Changing a minibinder's interface with a YCII-related domain-containing protein

The target, a YCII-related domain-containing protein, has this sequence: MTEYLVLLPSPEARYATATDQEKQDLHTAHTEFVQLLAERGHKMTGGAQLTPSPMARVVRGTSLDDVTLTDGPFAESAEQVAGYYLVESDDVEDLARVCGRLLATPFHPAVEIRPTVGM

The starting design is a 64-residue minibinder: NDRTLESIRRAIRTVENGTVDVPQYEFLYNLYEEQLEEVSDPEFKEEMEELIDEMKEALERAAQ

Backbone model:
Amino acid sequence: MTEYLVLLPSPEARYATATDQEKQDLHTAHTEFVQLLAERGHKMTGGAQLTPSPMARVVRGTSLDDVTLTDGPFAESAEQVAGYYLVESDDVEDLARVCGRLLATPFHPAVEIRPTVGM
Amino acid sequence: NDRTLESIRRAIRTVENGTVDVPQYEFLYNLYEEQLEEVSDPEFKEEMEELIDEMKEALERAAQ
């Protein structure tokens, strides 16, 4: 199996206006996504929801002795990474189809799937 | 709301029949716990709590 990072960009402004029902539907979409992964032979090995982008810190500098931190995301954008999954799969095309469950919500206009390299 | 309750029932069935492994099931359990904290309707919350308790029992059985 190949390991993939499944990256979830999201329009943070849209989520800020989400109704309680839309938030419940989003939760259900994610739980169904995880169930579909397992049922179709993909193995989720990790995942998390991220805090909003103002809580991000960007580290810049040249060395251990030359480090600066700034608050906010690496890049200003209407869409910011809201979460991720790590998924082992033998069939990336089917993995992409399973990601369709997340695309069926207003909060994930796209999903990025990228294979990881070993460490 | 009915879709959420049915998805929980499905998760319980899939761990019991071995389709979902314990780490994936535990991840699902934690997601439903987070969702429950945001539920405001008391009837739906109670129904969801009952199913989440069943998930916890199934998790404990699968983890043995």

The site centers on a helical stretch of the target, from Q24 to E39. Target Q24, H27, T28 and T31 form a polar end, V34 and A38 join the strand residue M44 in a nonpolar patch, and E32 and E39 offer negative charges on either side of Q35. The binder's second helix lies along the polar end and the patch, while R3 and R10 on its first helix pair with the two glutamates. Both chains start with a Q24 and a Q35, so note which chain is meant. All structures and binding effects here come from computation, not experiment.

1. E38G removes a side chain on the binder's second helix that only grazes target K23, Q24 and H27. The substitution is predicted to be neutral, and the starting design stays. The glycine makes a backbone hydrogen bond to target Q24, while binder T19 loses contact with target E39. The glutamate probably contributes little.

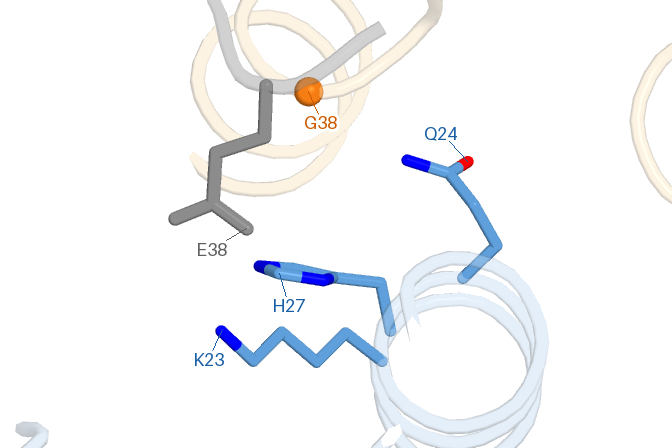
E38G beside target K23, Q24 and H27, with the old side chain in gray, the new one in orange and target residues in blue. Dashes in these pictures mark polar contacts in a single prediction; only those that persist from model to model count as bonds in the text.

2. L31N+E38D puts a polar amide where binder L31 rests on target T31, and shortens the glutamate at the edge of target K23, Q24 and H27. Predicted binding is reduced, and the pair is dropped. The mutant cannot be placed reliably on the target. Since position 38 tolerates glycine, losing the leucine's nonpolar surface is the likelier cause, though neither change is tested alone.

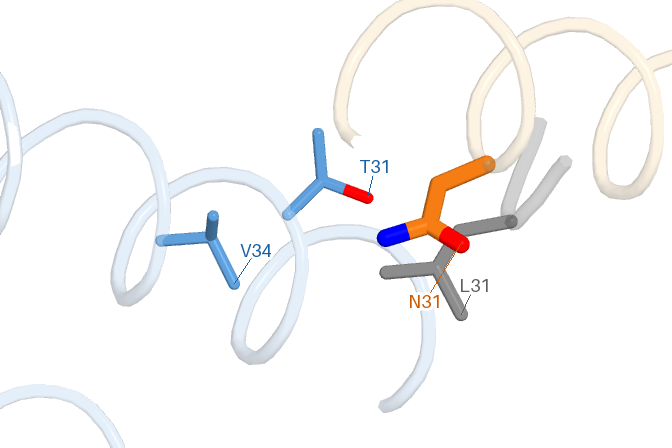
L31N near target T31 and V34.

3. L28I moves the branch point of a second-helix side chain that lies against target T31, V34 and Q35. The predicted effect is positive, making this the best design so far. I28 keeps target V34 and Q35 but leaves T31. Binder Q24 and Y25 now reach target A38 and binder S7 meets target E32, while contacts with target E39, G47 and Y85 are lost. The new shape may let the helices settle differently on the site.

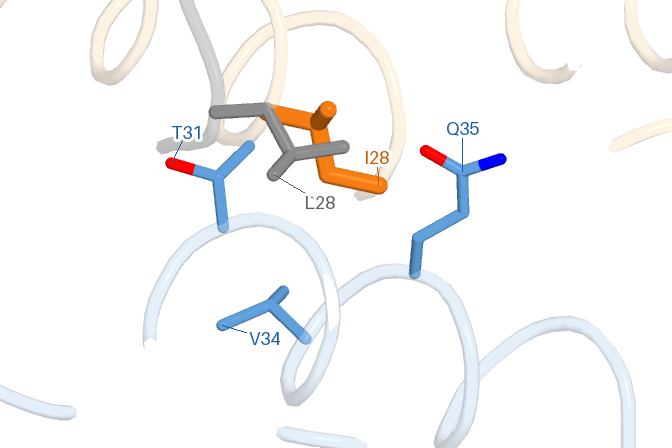
L28I with target T31, V34 and Q35.

4. Q35E+E38G alters two second-helix residues. Binder Q35 hydrogen-bonds to target Q24 and T28 and leans on H27, whereas binder E38 only brushes target Q24. The pair is predicted to be beneficial, and both are carried forward. E35 hydrogen-bonds to target T28 and T31, touches H27 and makes a backbone hydrogen bond to Q24, although binder T4 loses its bond to target T28. A carboxylate is a good acceptor for threonine hydroxyls, which may explain the gain. E38G alone is neutral in the starting design, but its share here is unknown.

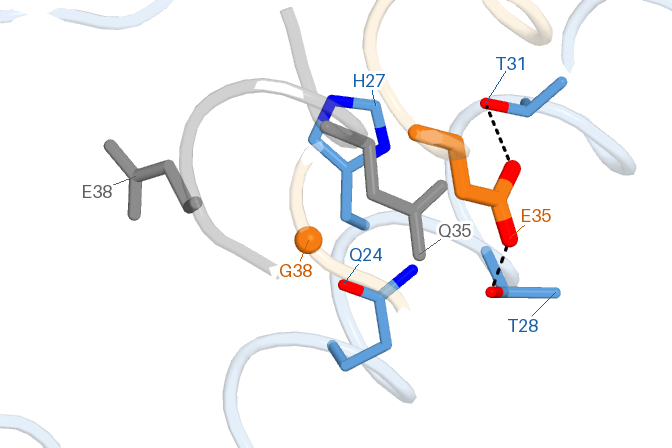
Q35E+E38G facing target Q24, H27, T28 and T31.

5. R10K+E35F replaces the first-helix arginine paired with target E39 and the glutamate bonded to target T28 and T31. This mutant is a far poorer predicted binder and is set aside. K10 preserves the salt bridge, while F35 lies against target Q24, H27 and T28 without hydrogen bonds. That points toward position 35, where nonpolar contact seems a poor replacement for polar bonds, but the lysine may also contribute.

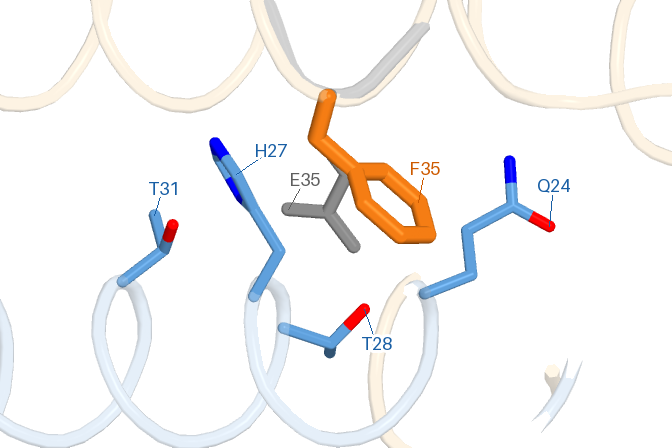
E35F alongside target Q24, H27, T28 and T31.

6. F27N+L31R brings polar groups to the middle of the second helix, where F27 covers target V34 and M44 and L31 covers target T31 and V34. The pair is predicted to be strongly deleterious and is not kept. No dependable bound arrangement emerges. Burying an amide and a charge against a largely nonpolar surface is probably costly, since both must shed water.

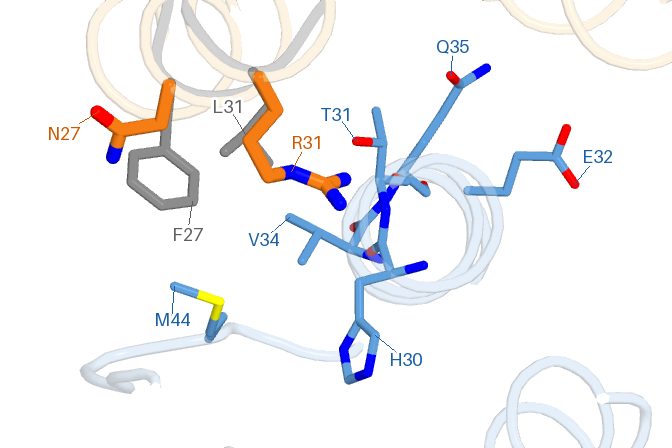
F27N+L31R overlaid on the earlier design's pose, near target T31, V34 and M44.

7. F27G+L31M removes the binder's ring from target V34 and M44 and swaps the leucine on target T31 and V34 for a flexible methionine. Predicted binding is greatly reduced, so neither is retained. The binder's position on the target becomes uncertain. Glycine could leave a gap over the patch and loosen the helix, but its effect cannot be separated from the methionine's.

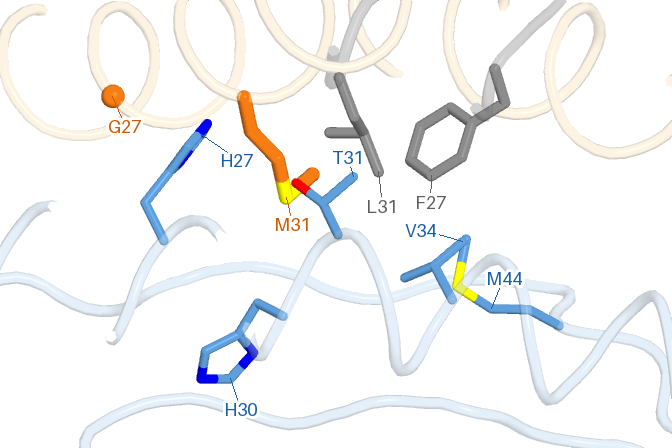
F27G+L31M with target H27, H30, T31, V34 and M44.

8. L31P changes only the binder leucine that sits on target T31 and V34. The predicted effect is sharply negative, and the leucine stays. There is no trustworthy model of the new contacts. Proline lacks the backbone NH that a helix needs, so the result may say as much about the fold as about the lost packing.

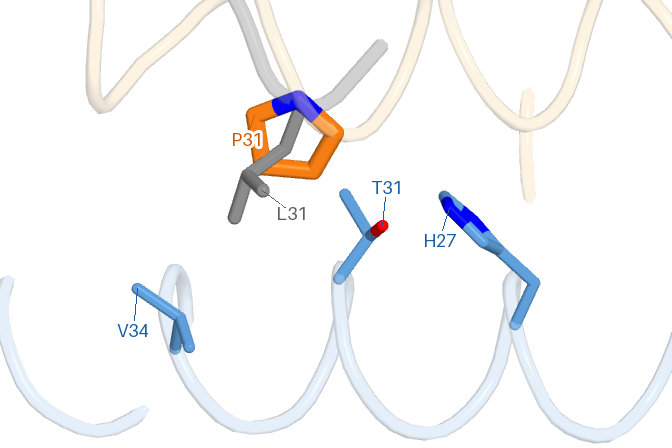
L31P placed on the earlier design's pose, beside target H27, T31 and V34.

9. V20M+E35S lengthens a binder loop residue that now has no steady target contact, and shortens the glutamate bonded to target T28 and T31. The combination is predicted to be very harmful and is discarded. M20 reaches target Q35 and several other contacts shift, but S35 merely touches target H27. Serine, though polar, is probably too short to reproduce the glutamate's hydrogen bonds. V20M may share the blame.

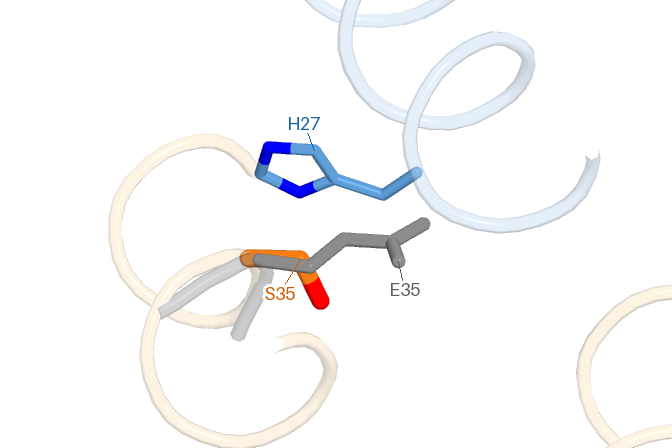
E35S and target H27, with the old binder laid onto the new pose.

10. A11N+Y32Q changes a residue on each of the two helices. Binder A11 lightly touches target Q35, while binder Y32 hydrogen-bonds to that glutamine and rests on target T31. The result is a much poorer predicted binder, and the best design so far stands. With no reliable complex to inspect, the cause is open: glutamine may miss the ring's packing, or asparagine may crowd target Q35.

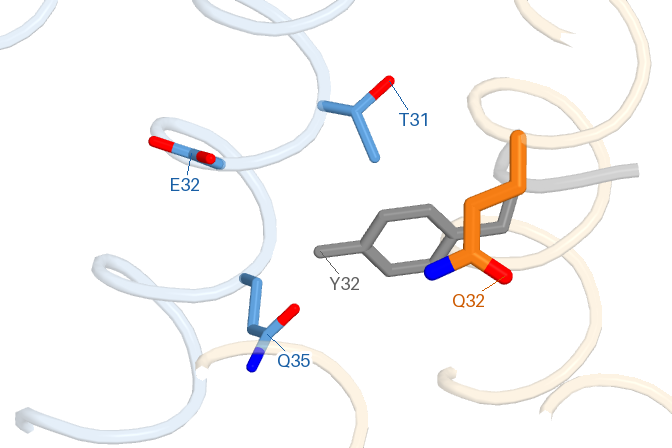
Y32Q superimposed on the earlier design's pose, with target T31, E32 and Q35.

11. R3I+E35Y replaces a first-helix arginine that pairs with target E32 but lies near the like-charged target R101, along with the glutamate bonded to target T28 and T31. These substitutions are predicted to be highly deleterious and are dropped. No clear binding position is found. As in mutant 5, an aromatic ring at binder position 35 may suit the polar end badly, although the lost salt bridge could matter too.

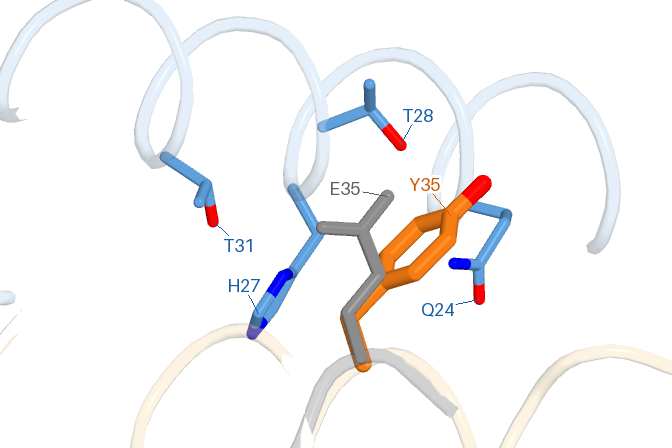
E35Y overlaid on the earlier design's pose, near target Q24, H27, T28 and T31.

12. S7M+E33R enlarges a first-helix serine that makes a backbone hydrogen bond to target Q35, and reverses a second-helix charge with no steady target contact. Predicted binding is improved, and both join the best design so far. M7 keeps the backbone bond and adds packing against target E32 and Q35. Binder E34 gains a hydrogen bond to target H27 as binder E35 loses contact with that histidine. The methionine's added surface is a plausible reason, but R33, which still has no steady partner on the target, could act indirectly.

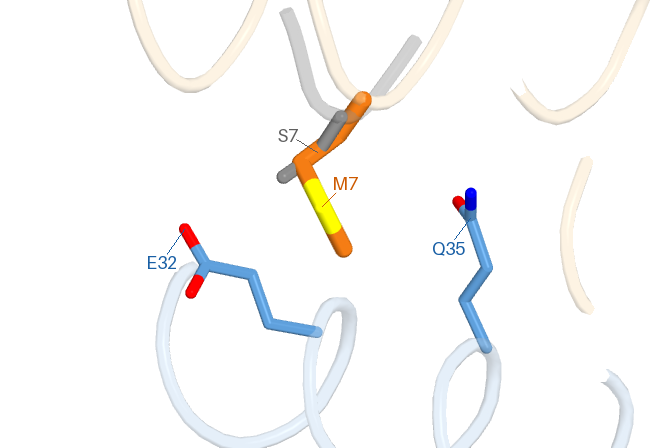
S7M next to target E32 and Q35.

13. D21W puts a large aromatic residue in the binder's loop, where the aspartate forms a salt bridge with target K43. The substitution is predicted to be severely harmful, so D21 remains. The mutant has no well-defined place on the target. Losing the charge pair, adding bulk at the rim of the site, or both could be responsible.

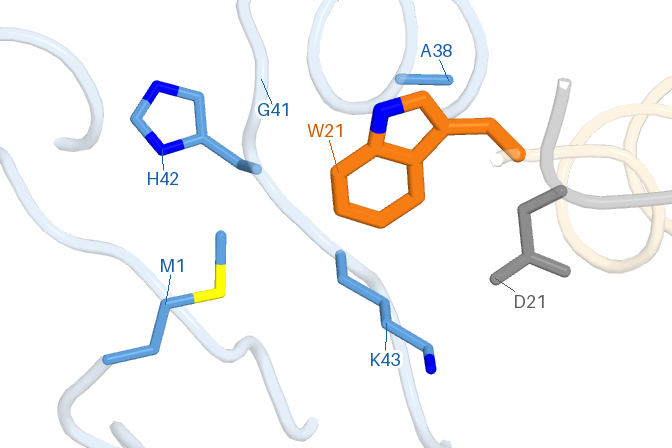
D21W placed on the earlier design's pose, near target A38, H42 and K43.

14. E16R+F27M reverses a first-helix charge that has no steady target contact and exchanges the ring on target V34 and M44 for methionine. Predicted binding is essentially unchanged, and the pair is not adopted. M27 holds target M44 but not V34, and binder E34 loses its hydrogen bond to target H27. Set beside the asparagine and glycine mutants, this suggests that position 27 needs nonpolar bulk more than it needs a ring.

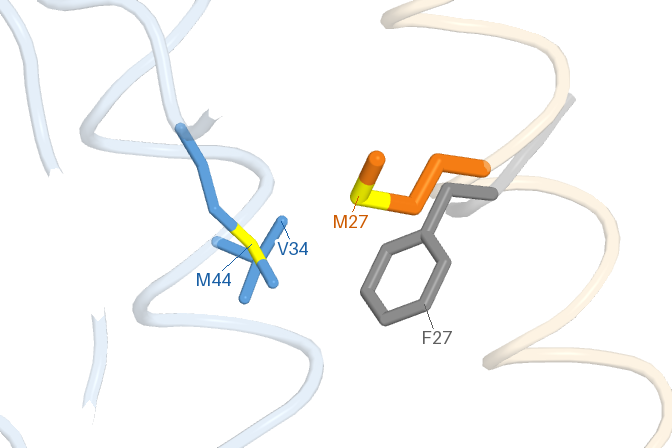
F27M with target V34 and M44.

15. Q24R lengthens and charges a second-helix residue of the binder that rests on target A38 and hydrogen-bonds to the backbone of target H42. The predicted effect is strongly negative, and the glutamine is kept. The complex cannot be modelled with confidence. Arginine may be too long for the space, or be repelled by nearby target K43.

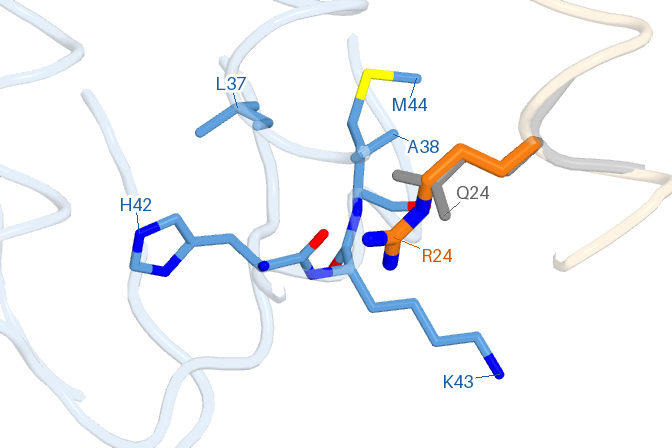
Binder Q24R superimposed on the earlier design's pose, beside target A38, H42, K43 and M44.

16. Q24T+E34V shortens the same binder glutamine by target A38 and H42, and replaces the second-helix glutamate bonded to target H27. The pair is predicted to be harmless but offers no gain, so it is not carried forward. T24 only skims target A38, and binder V34 touches target H27 without a hydrogen bond. Binder M7, T14 and V20 pick up target L36, E39 and A38, respectively, while binder Y25 and I28 lose some packing. Either the lost hydrogen bonds matter little or the new contacts compensate.

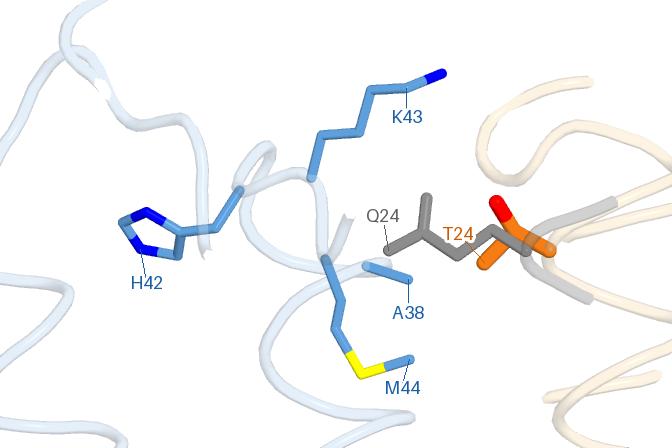
Binder Q24T near target A38, H42, K43 and M44.

17. Q24K places lysine at the binder position that contacts target A38 and the H42 backbone. Predicted binding is greatly reduced, and the substitution is rejected. Again no dependable complex is obtained. With threonine tolerated but neither lysine nor arginine, a long, positive side chain near target K43 is the likely problem.

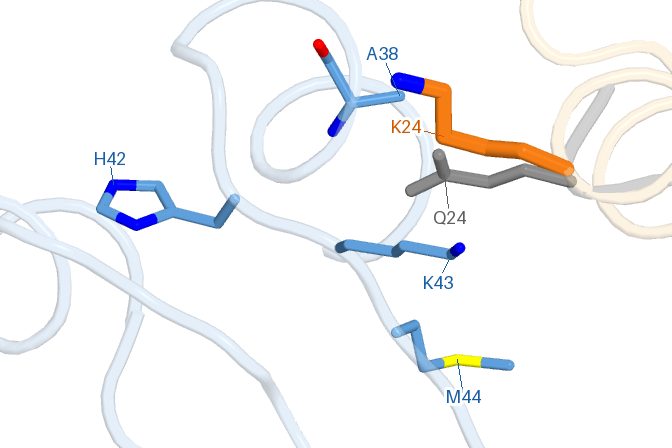
Binder Q24K overlaid on the earlier design's pose, with target A38, H42, K43 and M44.

18. D2E extends an acidic residue at the start of the binder's first helix, which has no steady target contact. It is predicted to be neutral, leaving the best design so far in place. E2 also lacks a steady contact and carries the same charge, which probably explains the result.

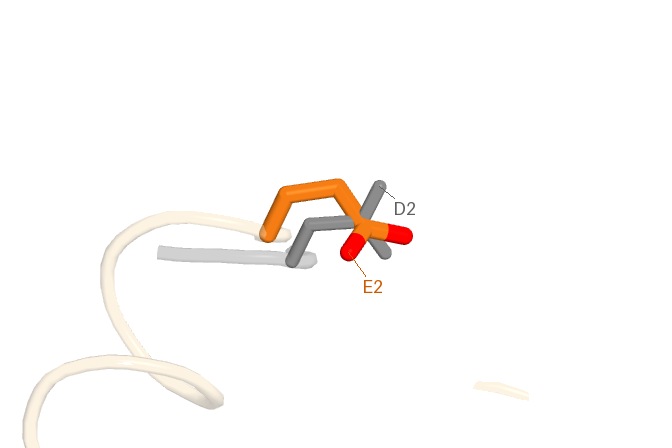
D2E, with no target residue close enough to be drawn.

The best design overall comes from mutant 12 and carries S7M+L28I+E33R+Q35E+E38G. It is a far better predicted binder than the starting design, and its interface is modelled with confidence.

Its sequence is: NDRTLEMIRRAIRTVENGTVDVPQYEFIYNLYREELEGVSDPEFKEEMEELIDEMKEALERAAQ

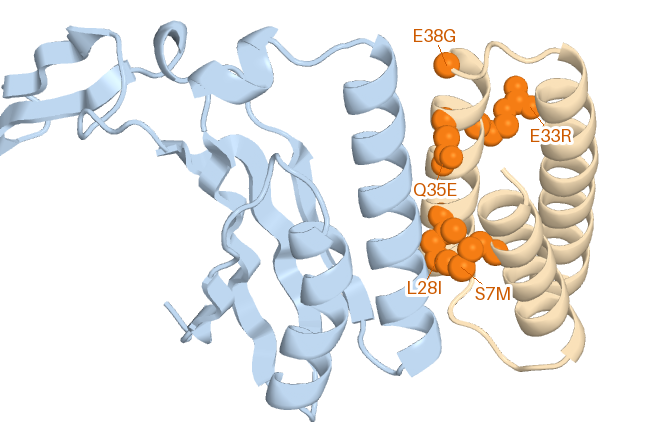
The final complex, with the target in pale blue, the binder in pale orange and side chains that differ from the start as orange spheres.

Against this target, the predictions favor a nonpolar center on the binder's second helix, with positions 27, 28 and 31 covering target T31, V34, Q35 and M44. Isoleucine is preferred to leucine at 28, phenylalanine or methionine serves at 27, and no mutant that replaces L31 holds up. Beside them, binder Y25 rests on target A38, and binder Y32 spans target T31 and Q35.

Around that center, the predictions favor matched polar groups: glutamate at binder position 35 for the end around target T28, aspartate at 21 for target K43, and an uncharged glutamine or threonine at 24. On the first helix, the favored design has methionine at 7 against target E32 and Q35, and positive residues at 3 and 10 opposite target E32 and E39.

The clearest things to avoid, each predicted from a single substitution in the binder, are lysine or arginine at 24, tryptophan at 21 and proline at 31. Paired substitutions also argue, less directly, against aromatic or very short residues at 35, glycine or asparagine at 27, polar residues at 31 and giving up the ring at 32.